The chemical problem at this site was how to grip a helix and its adjoining loop, where acidic side chains sat among small hydrophobic patches. Carboxylates are costly to take out of water, so a binder covering such a surface has to offer them something in return. The target was an AsnC family protein from Pelagimonas varians, and the binder was a nanobody.

Target sequence: MTCLFVQIQCRPGTTYKVADEIALREFHSELYSTSGQYELLMKLYVPEDEDVGKYINAKLMDIDGIERTFTTLTFKAF

Starting nanobody: QVQLQESGGGLVQPGGSLRLSCAASGFTFEYINSRWYRQAPGEEREFVAFISFFGYYINYADSVKGRFTISRDNGKNTLYLQMNSLKPEDTAVYFCVAYVGGGEESWGQGTQVTVSS

Modelled complex:
Amino acid sequence: MTCLFVQIQCRPGTTYKVADEIALREFHSELYSTSGQYELLMKLYVPEDEDVGKYINAKLMDIDGIERTFTTLTFKAF
Amino acid sequence: QVQLQESGGGLVQPGGSLRLSCAASGFTFEYINSRWYRQAPGEEREFVAFISFFGYYINYADSVKGRFTISRDNGKNTLYLQMNSLKPEDTAVYFCVAYVGGGEESWGQGTQVTVSS
């Protein structure tokens, strides 16, 4: 399993509903609201043999309110 | 460590009411999808009710819709199931279930509800 962090930018007024839609799908490990240019930070684990970009897009498909995402791969936890 | 403890079960007559509670330790319900399931003797576990993370999505099994209400009190870190107009068919062990992330669920030990005249 590869650990990923995804920052999610939401259209104004949609952040909590986007968070609930993500939570409904139950694929994340942790989900936070954050300050700055992005509204949500999601931690998740992806199988090593998966295409990360395709996996993320499939999991977030059709959620109204997501404007963009930024994915950070991790290589090692200390 | 997520741990769940149900309470509020008991013996009640048909048409009666009970309120089940589920107390959590090791996490806060406010940020977790939660469910009630039930299991009658010799049967598979059956979905009863669901409440999402912020409560935008609430769902019930058809067999309990209109009679049962799921709710959450974040101040007490407790999930509730209000059960009204109880029937003998509602007799079961009721389980509180929380999604704890990464494809994992945490289950309580269950509380017995018996509806009998």

Residues are numbered sequentially along each chain, not by an antibody scheme. Nothing was measured: every structure and every effect on binding came from computational prediction.

The first mutant had threonine in place of Ser52, in the nanobody's CDR2. The starting design had no reliable pose, so the serine's contacts were unknown. The mutant scored above it and became the current lead. Thr52 hydrogen-bonded to the target's Asp20 and packed against Asp20 and Leu24, suggesting that the added methyl group supplied a small hydrophobic contact while helping to orient the hydroxyl.

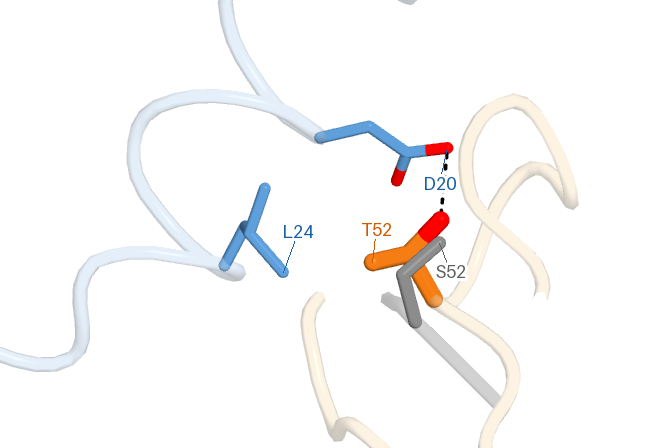
Threonine (orange) in place of Ser52 (gray), with target residues Asp20 and Leu24 in blue. In every panel, a dashed line is a polar contact in that particular model; the description keeps to bonds found in a majority of the models.

Next came leucine in place of Phe54, a CDR2 residue that lay against the target's Tyr16, Ala19 and Asp20. The modelled interaction was essentially unchanged, and the substitution was not kept. Leucine lost Ala19 but preserved a backbone hydrogen bond to Asp20. Possibly in compensation, the binder's Phe53 reached target Leu31, and its Tyr57 reached target Lys17.

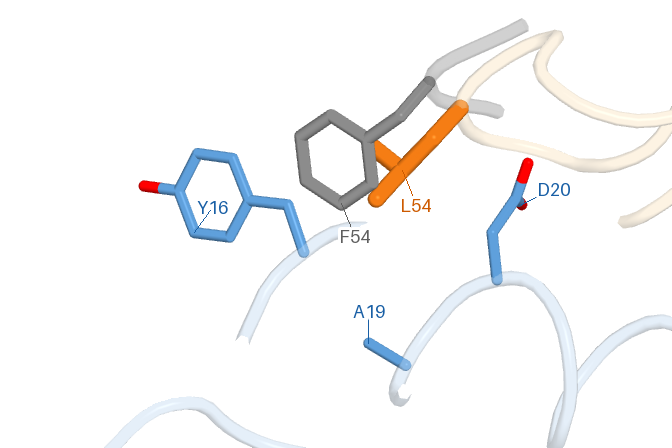
Leucine in place of Phe54, beside target Tyr16, Ala19 and Asp20.

Lysine in place of Thr52 changed the side chain facing target Asp20 and Leu24. This scored far below the current lead, with no dependable pose. Although lysine complements aspartate in charge, it was probably too long for the space.

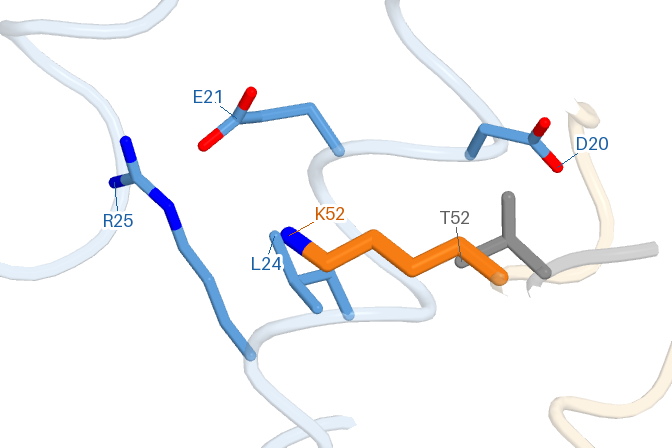
Lysine in place of Thr52, overlaid on the earlier pose near target Asp20, Glu21, Leu24 and Arg25.

Aspartate in place of Thr52 exchanged the hydroxyl bonded to target Asp20 for a carboxylate. The modelled interaction got much weaker, and the nanobody could not be placed with confidence. Repulsion between neighbouring acids was a likely cause.

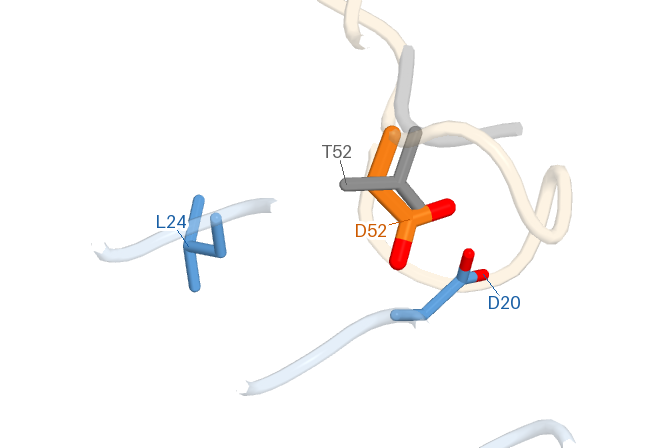
Aspartate in place of Thr52, overlaid on the earlier pose with target Asp20 and Leu24.

Tyrosine in place of Thr52 put a hydroxyl-bearing ring at the same spot, next to target Asp20 and Leu24. It was expected to hurt badly, and no convincing complex emerged. A hydroxyl was apparently of little use on so large a side chain.

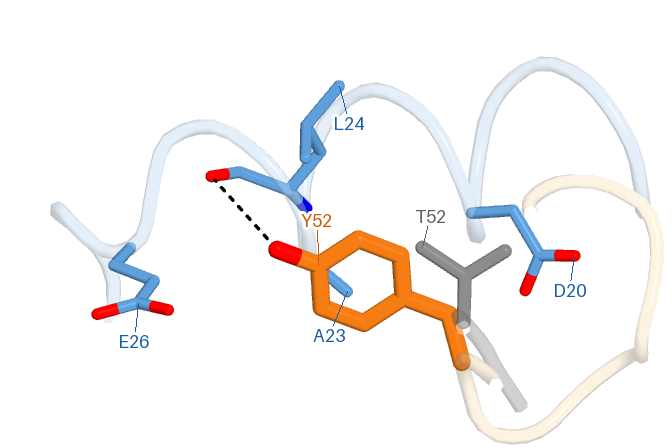
Tyrosine in place of Thr52, with target Asp20, Ala23, Leu24 and Glu26.

Another mutant combined leucines in place of Phe53 and Phe54 with, in CDR3, lysine in place of Tyr99 and phenylalanine in place of Gly101. Both old phenylalanines bonded to target Asp20 through their backbones. Tyr99 rested on target Glu26 and hydrogen-bonded to the His28 backbone, while Gly101 grazed Ser29. The combination scored above the current lead and replaced it.

The backbone bonds to Asp20 survived, and Leu53 gained packing on target Ala23 as the binder's Asn33 lost it. Phe101 spread over target Ala23, Glu26, His28 and Ser29, whereas Lys99 hardly reached Glu26. The added packing may have helped, but no substitution could be credited alone.

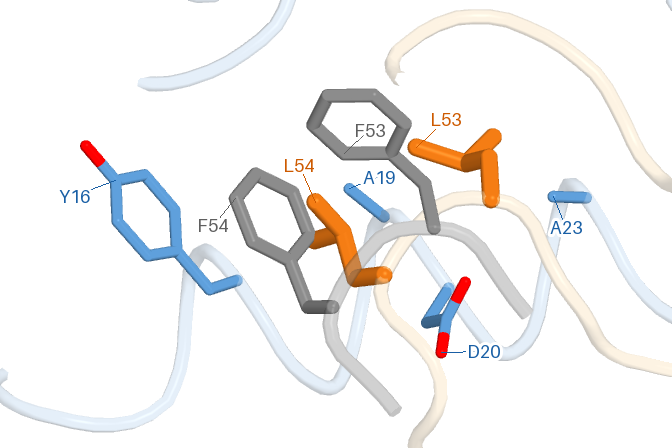
Leucines in place of Phe53 and Phe54, with target Tyr16, Ala19, Asp20 and Ala23.

Methionine in place of Asn33 and phenylalanine in place of Arg35, both in CDR1, came with alanine in place of Leu54 and leucine in place of Gly102. Asn33 had hydrogen-bonded to the target's Glu26 and Ala23 backbone, and Arg35 had formed a salt bridge with Glu26. Leu54 had covered target Tyr16 and Asp20, and Gly102 had paired backbones with His28. The mutant scored far lower and lacked a reliable pose, plausibly because Glu26 had lost its polar partners.

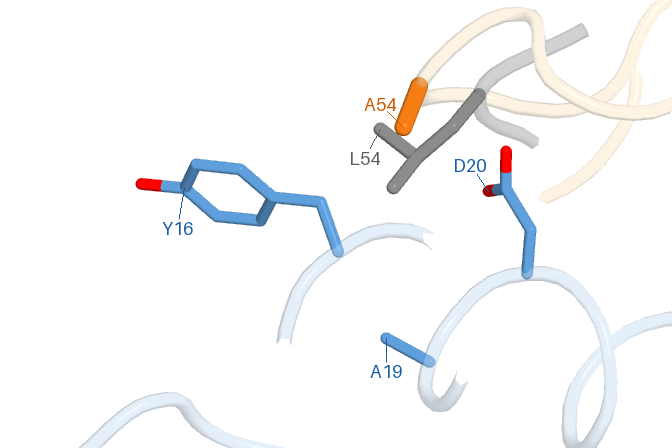
Alanine in place of Leu54, near target Tyr16, Ala19 and Asp20.

Methionine in place of Ser34 altered a CDR1 residue with no consistent target contact. The modelled interaction weakened. Methionine made no lasting contact either, but the binder's Phe101 lost its packing on target Ala23 and Glu26, while Asn33 regained Ala23. The larger side chain may have shifted the loops indirectly.

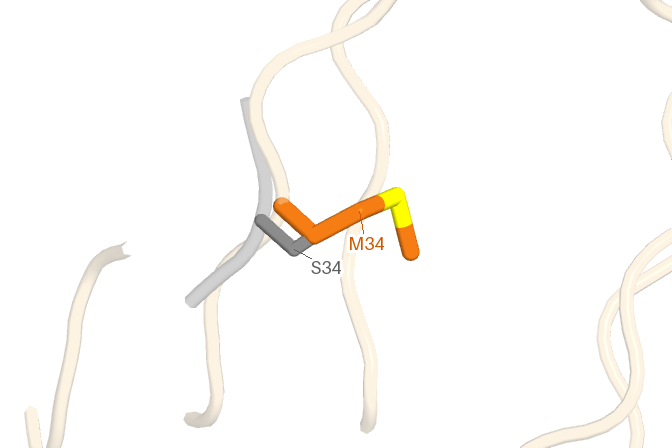
Methionine in place of Ser34, with no target residue close enough to draw.

Serine in place of Tyr31 also changed a CDR1 position without a steady partner on the target. This mutant scored higher and became the current lead. Ser31 stayed out of the interface. Elsewhere, Lys99 settled against target Glu26, while Phe101 left that residue and Leu53 left target Ala23. These shifts did not clearly explain the gain.

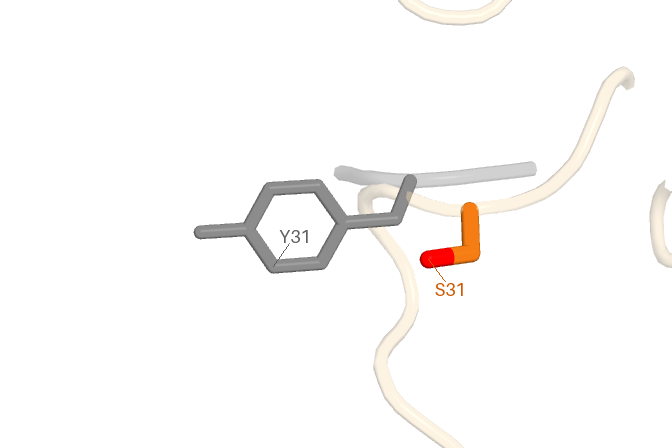
Serine in place of Tyr31, with no target residue within drawing range.

The next mutant carried isoleucine in place of Gly55, lysine in place of Tyr56, tyrosine in place of Phe101 and serine in place of Gly102. The backbones of Gly55 and Tyr56 had bonded to target Asp20, with Tyr56 also lying across Tyr16 and Lys17. Phe101 had touched target Ala23 and His28, and Gly102 had bonded to the His28 backbone. Together the substitutions were expected to hurt greatly, and the pose became uncertain. One possibility was that branched isoleucine distorted a turn that needed glycine's flexibility.

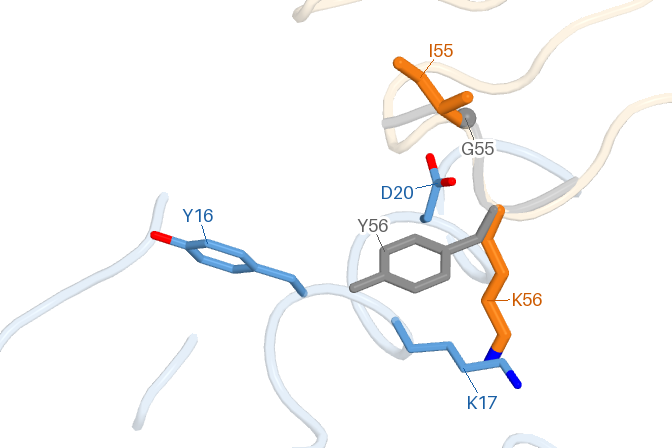
Isoleucine in place of Gly55 and lysine in place of Tyr56, overlaid on the earlier pose with target Tyr16, Lys17 and Asp20.

Phenylalanine in place of Tyr57 was tried with glycine in place of Phe101 and leucine in place of Gly102. Tyr57, in CDR2, had packed against target Asp20, Glu21 and Leu24 and hydrogen-bonded to Glu21; the CDR3 pair had engaged Ala23 and His28. The result scored below the current lead.

Phe57 kept the packing without the hydrogen bond, and Gly101 only brushed the target. Leu102 retained its backbone bond and leaned on target Glu26 and Phe27. Lys99 gained a salt bridge to Glu26, and Asn33 and Leu53 packed on target Ala23. With gains and losses mixed, the contacts did not identify a cause.

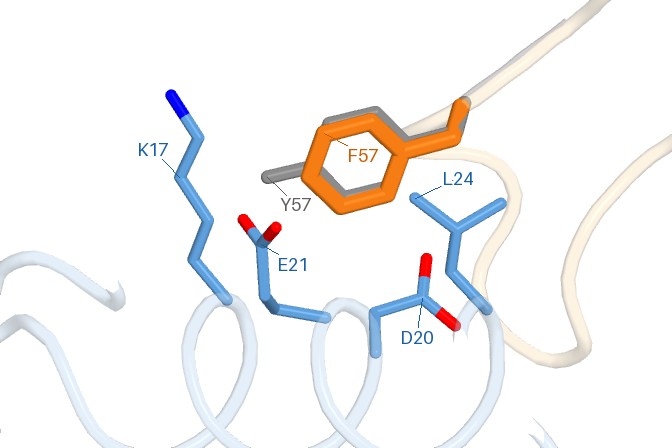
Phenylalanine in place of Tyr57, with target Lys17, Asp20, Glu21 and Leu24.

Histidine in place of Leu54 and methionines in place of Tyr56 and Lys99 changed residues that covered the target's Tyr16, Lys17, Asp20 and Glu26. The modelled interaction became far weaker. All three replacements kept their packing partners, and His54 even added a hydrogen bond to Asp20. Despite some new packing elsewhere, Leu53 lost its backbone bond to Asp20 and Phe101 came away from target Ala23 and His28, hinting that the loops sat less well.

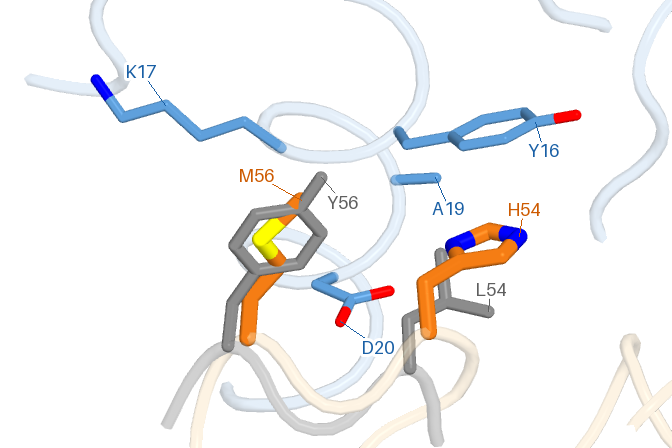
Histidine in place of Leu54 and methionine in place of Tyr56, with target Tyr16, Lys17, Ala19 and Asp20.

Alanine in place of Ile32 was combined with phenylalanine in place of Tyr57 and glycine in place of Phe101. Ile32, in CDR1, had no regular target contact, whereas Tyr57 had bonded to target Glu21 and Phe101 had covered Ala23 and His28. This mutant scored far above the current lead, and all three substitutions were carried forward.

Ala32 remained off the interface, Phe57 packed without the hydrogen bond, and Gly101 skimmed the target loop. Lys99 formed a salt bridge with target Glu26, and Gly102 now paired with the backbones of both Glu26 and His28. Thr52 and Leu53 gained packing on target Asp20 and Ala23, respectively. The same substitutions at 57 and 101 had scored lower alongside Leu102, so the difference lay in adding Ala32, keeping Gly102, or both. Smaller residues perhaps let CDR3 lie closer to the target.

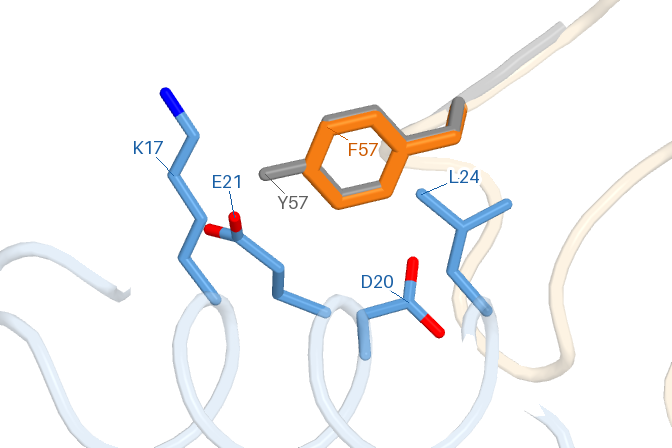
Phenylalanine in place of Tyr57, beside target Lys17, Asp20, Glu21 and Leu24.

Leucine in place of Thr52 put a pure hydrocarbon where threonine had bonded to target Asp20 and touched Leu24. The modelled interaction weakened sharply, leaving no trustworthy pose. Taken with serine, lysine, aspartate and tyrosine, this suggested that the position needed small size, a hydroxyl and a methyl group together.

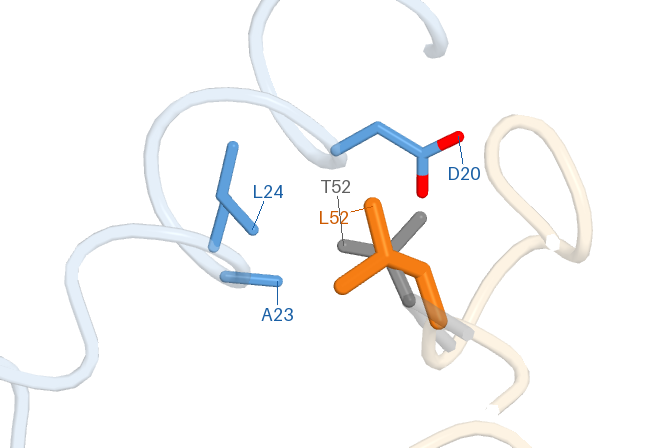
Leucine in place of Thr52, with target Asp20, Ala23 and Leu24.

Then came glutamine in place of Asn33, asparagine in place of Gly55, tryptophan in place of Phe57 and valine in place of Gly102. The old CDR2 residues had met the target helix around Asp20, while Asn33 and Gly102 had hydrogen-bonded to its Ala23, Glu26 and His28 region. The mutant fell far below the current lead and could not be positioned reliably. Every substitution added bulk, so crowding was plausible, though its location was unclear.

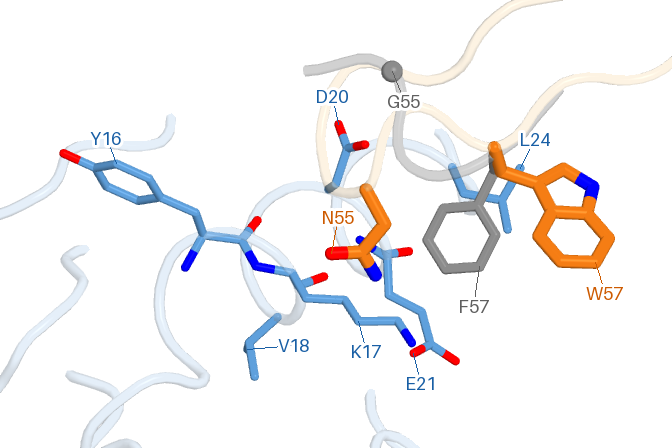
Asparagine in place of Gly55 and tryptophan in place of Phe57, overlaid on the earlier pose near target Tyr16, Lys17, Asp20, Glu21 and Leu24.

Leucine in place of Phe50 changed a CDR2 ring that rested on target Leu24. It was expected to hurt binding. Leu50 scarcely reached Leu24, so hydrophobicity without the ring's reach seemed insufficient.

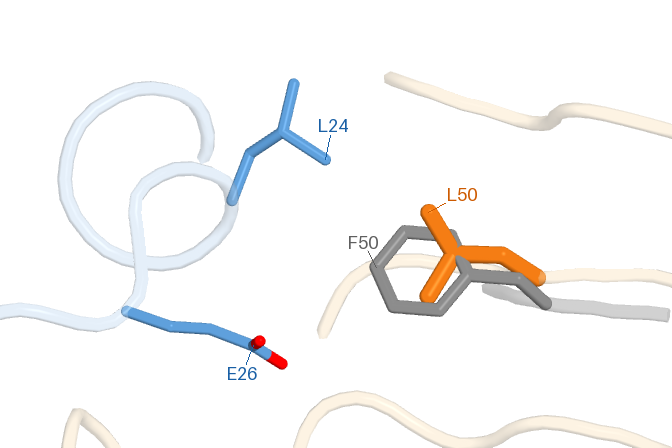
Leucine in place of Phe50, with target Leu24 and Glu26.

Isoleucines in place of Asn33 and Gly102, with glutamate in place of Arg35, changed residues that all bonded to target Glu26, through its side chain or backbone. This mutant scored far below the current lead and gave no credible pose. Removing a hydrogen-bond donor and setting an acid against Glu26 probably contributed, though Ile102 could also have disturbed the backbone pairing.

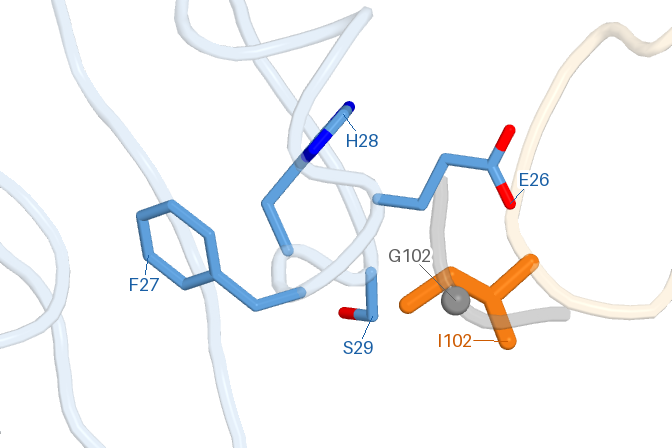
Isoleucine in place of Gly102, with target Glu26, Phe27, His28 and Ser29.

Asparagine in place of Ser31 accompanied isoleucine in place of Phe57, glycine in place of Lys99 and phenylalanine in place of Val100. Ser31 had no stable contact, Phe57 had covered the target helix, Lys99 had paired with target Glu26, and Val100 had grazed Ser29. The modelled interaction was much weaker, with no well-defined pose. Losing both the aromatic packing and the salt bridge was a reasonable explanation, but the effects could not be separated.

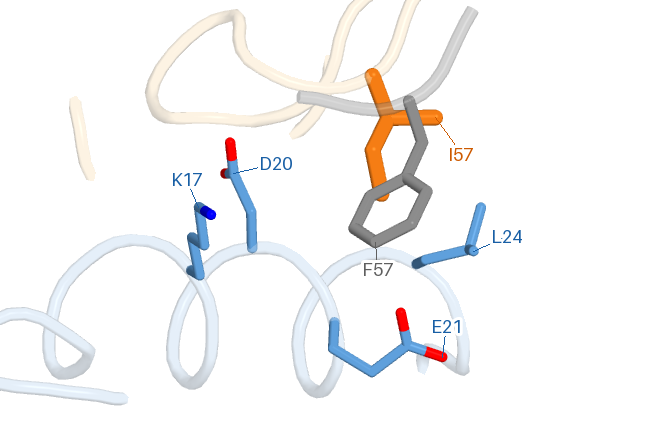
Isoleucine in place of Phe57, with target Lys17, Asp20, Glu21 and Leu24.

The best design overall was the mutant that introduced Ala32. It scored far above the start, had a confidently predicted interface, and differed by Ser31, Ala32, Thr52, Leu53, Leu54, Phe57 and Lys99.

Final nanobody: QVQLQESGGGLVQPGGSLRLSCAASGFTFESANSRWYRQAPGEEREFVAFITLLGYFINYADSVKGRFTISRDNGKNTLYLQMNSLKPEDTAVYFCVAKVGGGEESWGQGTQVTVSS

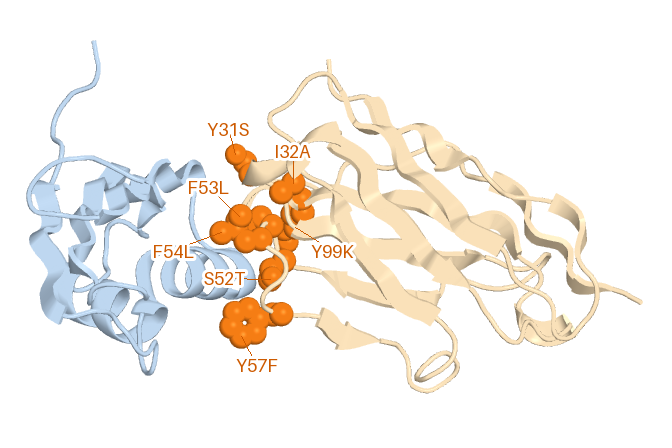
The final complex, with the target pale blue, the nanobody pale orange and side chains that differ from the start as orange spheres.

The predictions favored a binder organised around the target's Asp20 and Glu26. Asp20 took hydrogen bonds from the backbone of binder residues 53 to 56 and from Thr52, where threonine outscored every alternative tried. Hydrophobic side chains surrounded that polar centre: Leu53 on target Ala23, Leu54 and Tyr56 on target Tyr16, and the rings of Phe50 and Phe57 on target Leu24. Glu26 was met by a short amide at binder position 33 and positive charges at 35 and 99, while Gly102 paired with the target loop's backbone. Small residues at 31 and 32 accompanied gains without steady contacts of their own.

The clearest things to avoid in these models were a large or charged residue at binder position 52, leucine at 50 and methionine at 34. Mutants that replaced Gly55 or Gly102, or removed the polar partners of target Glu26, also scored lower every time, although those substitutions were only tested in combination.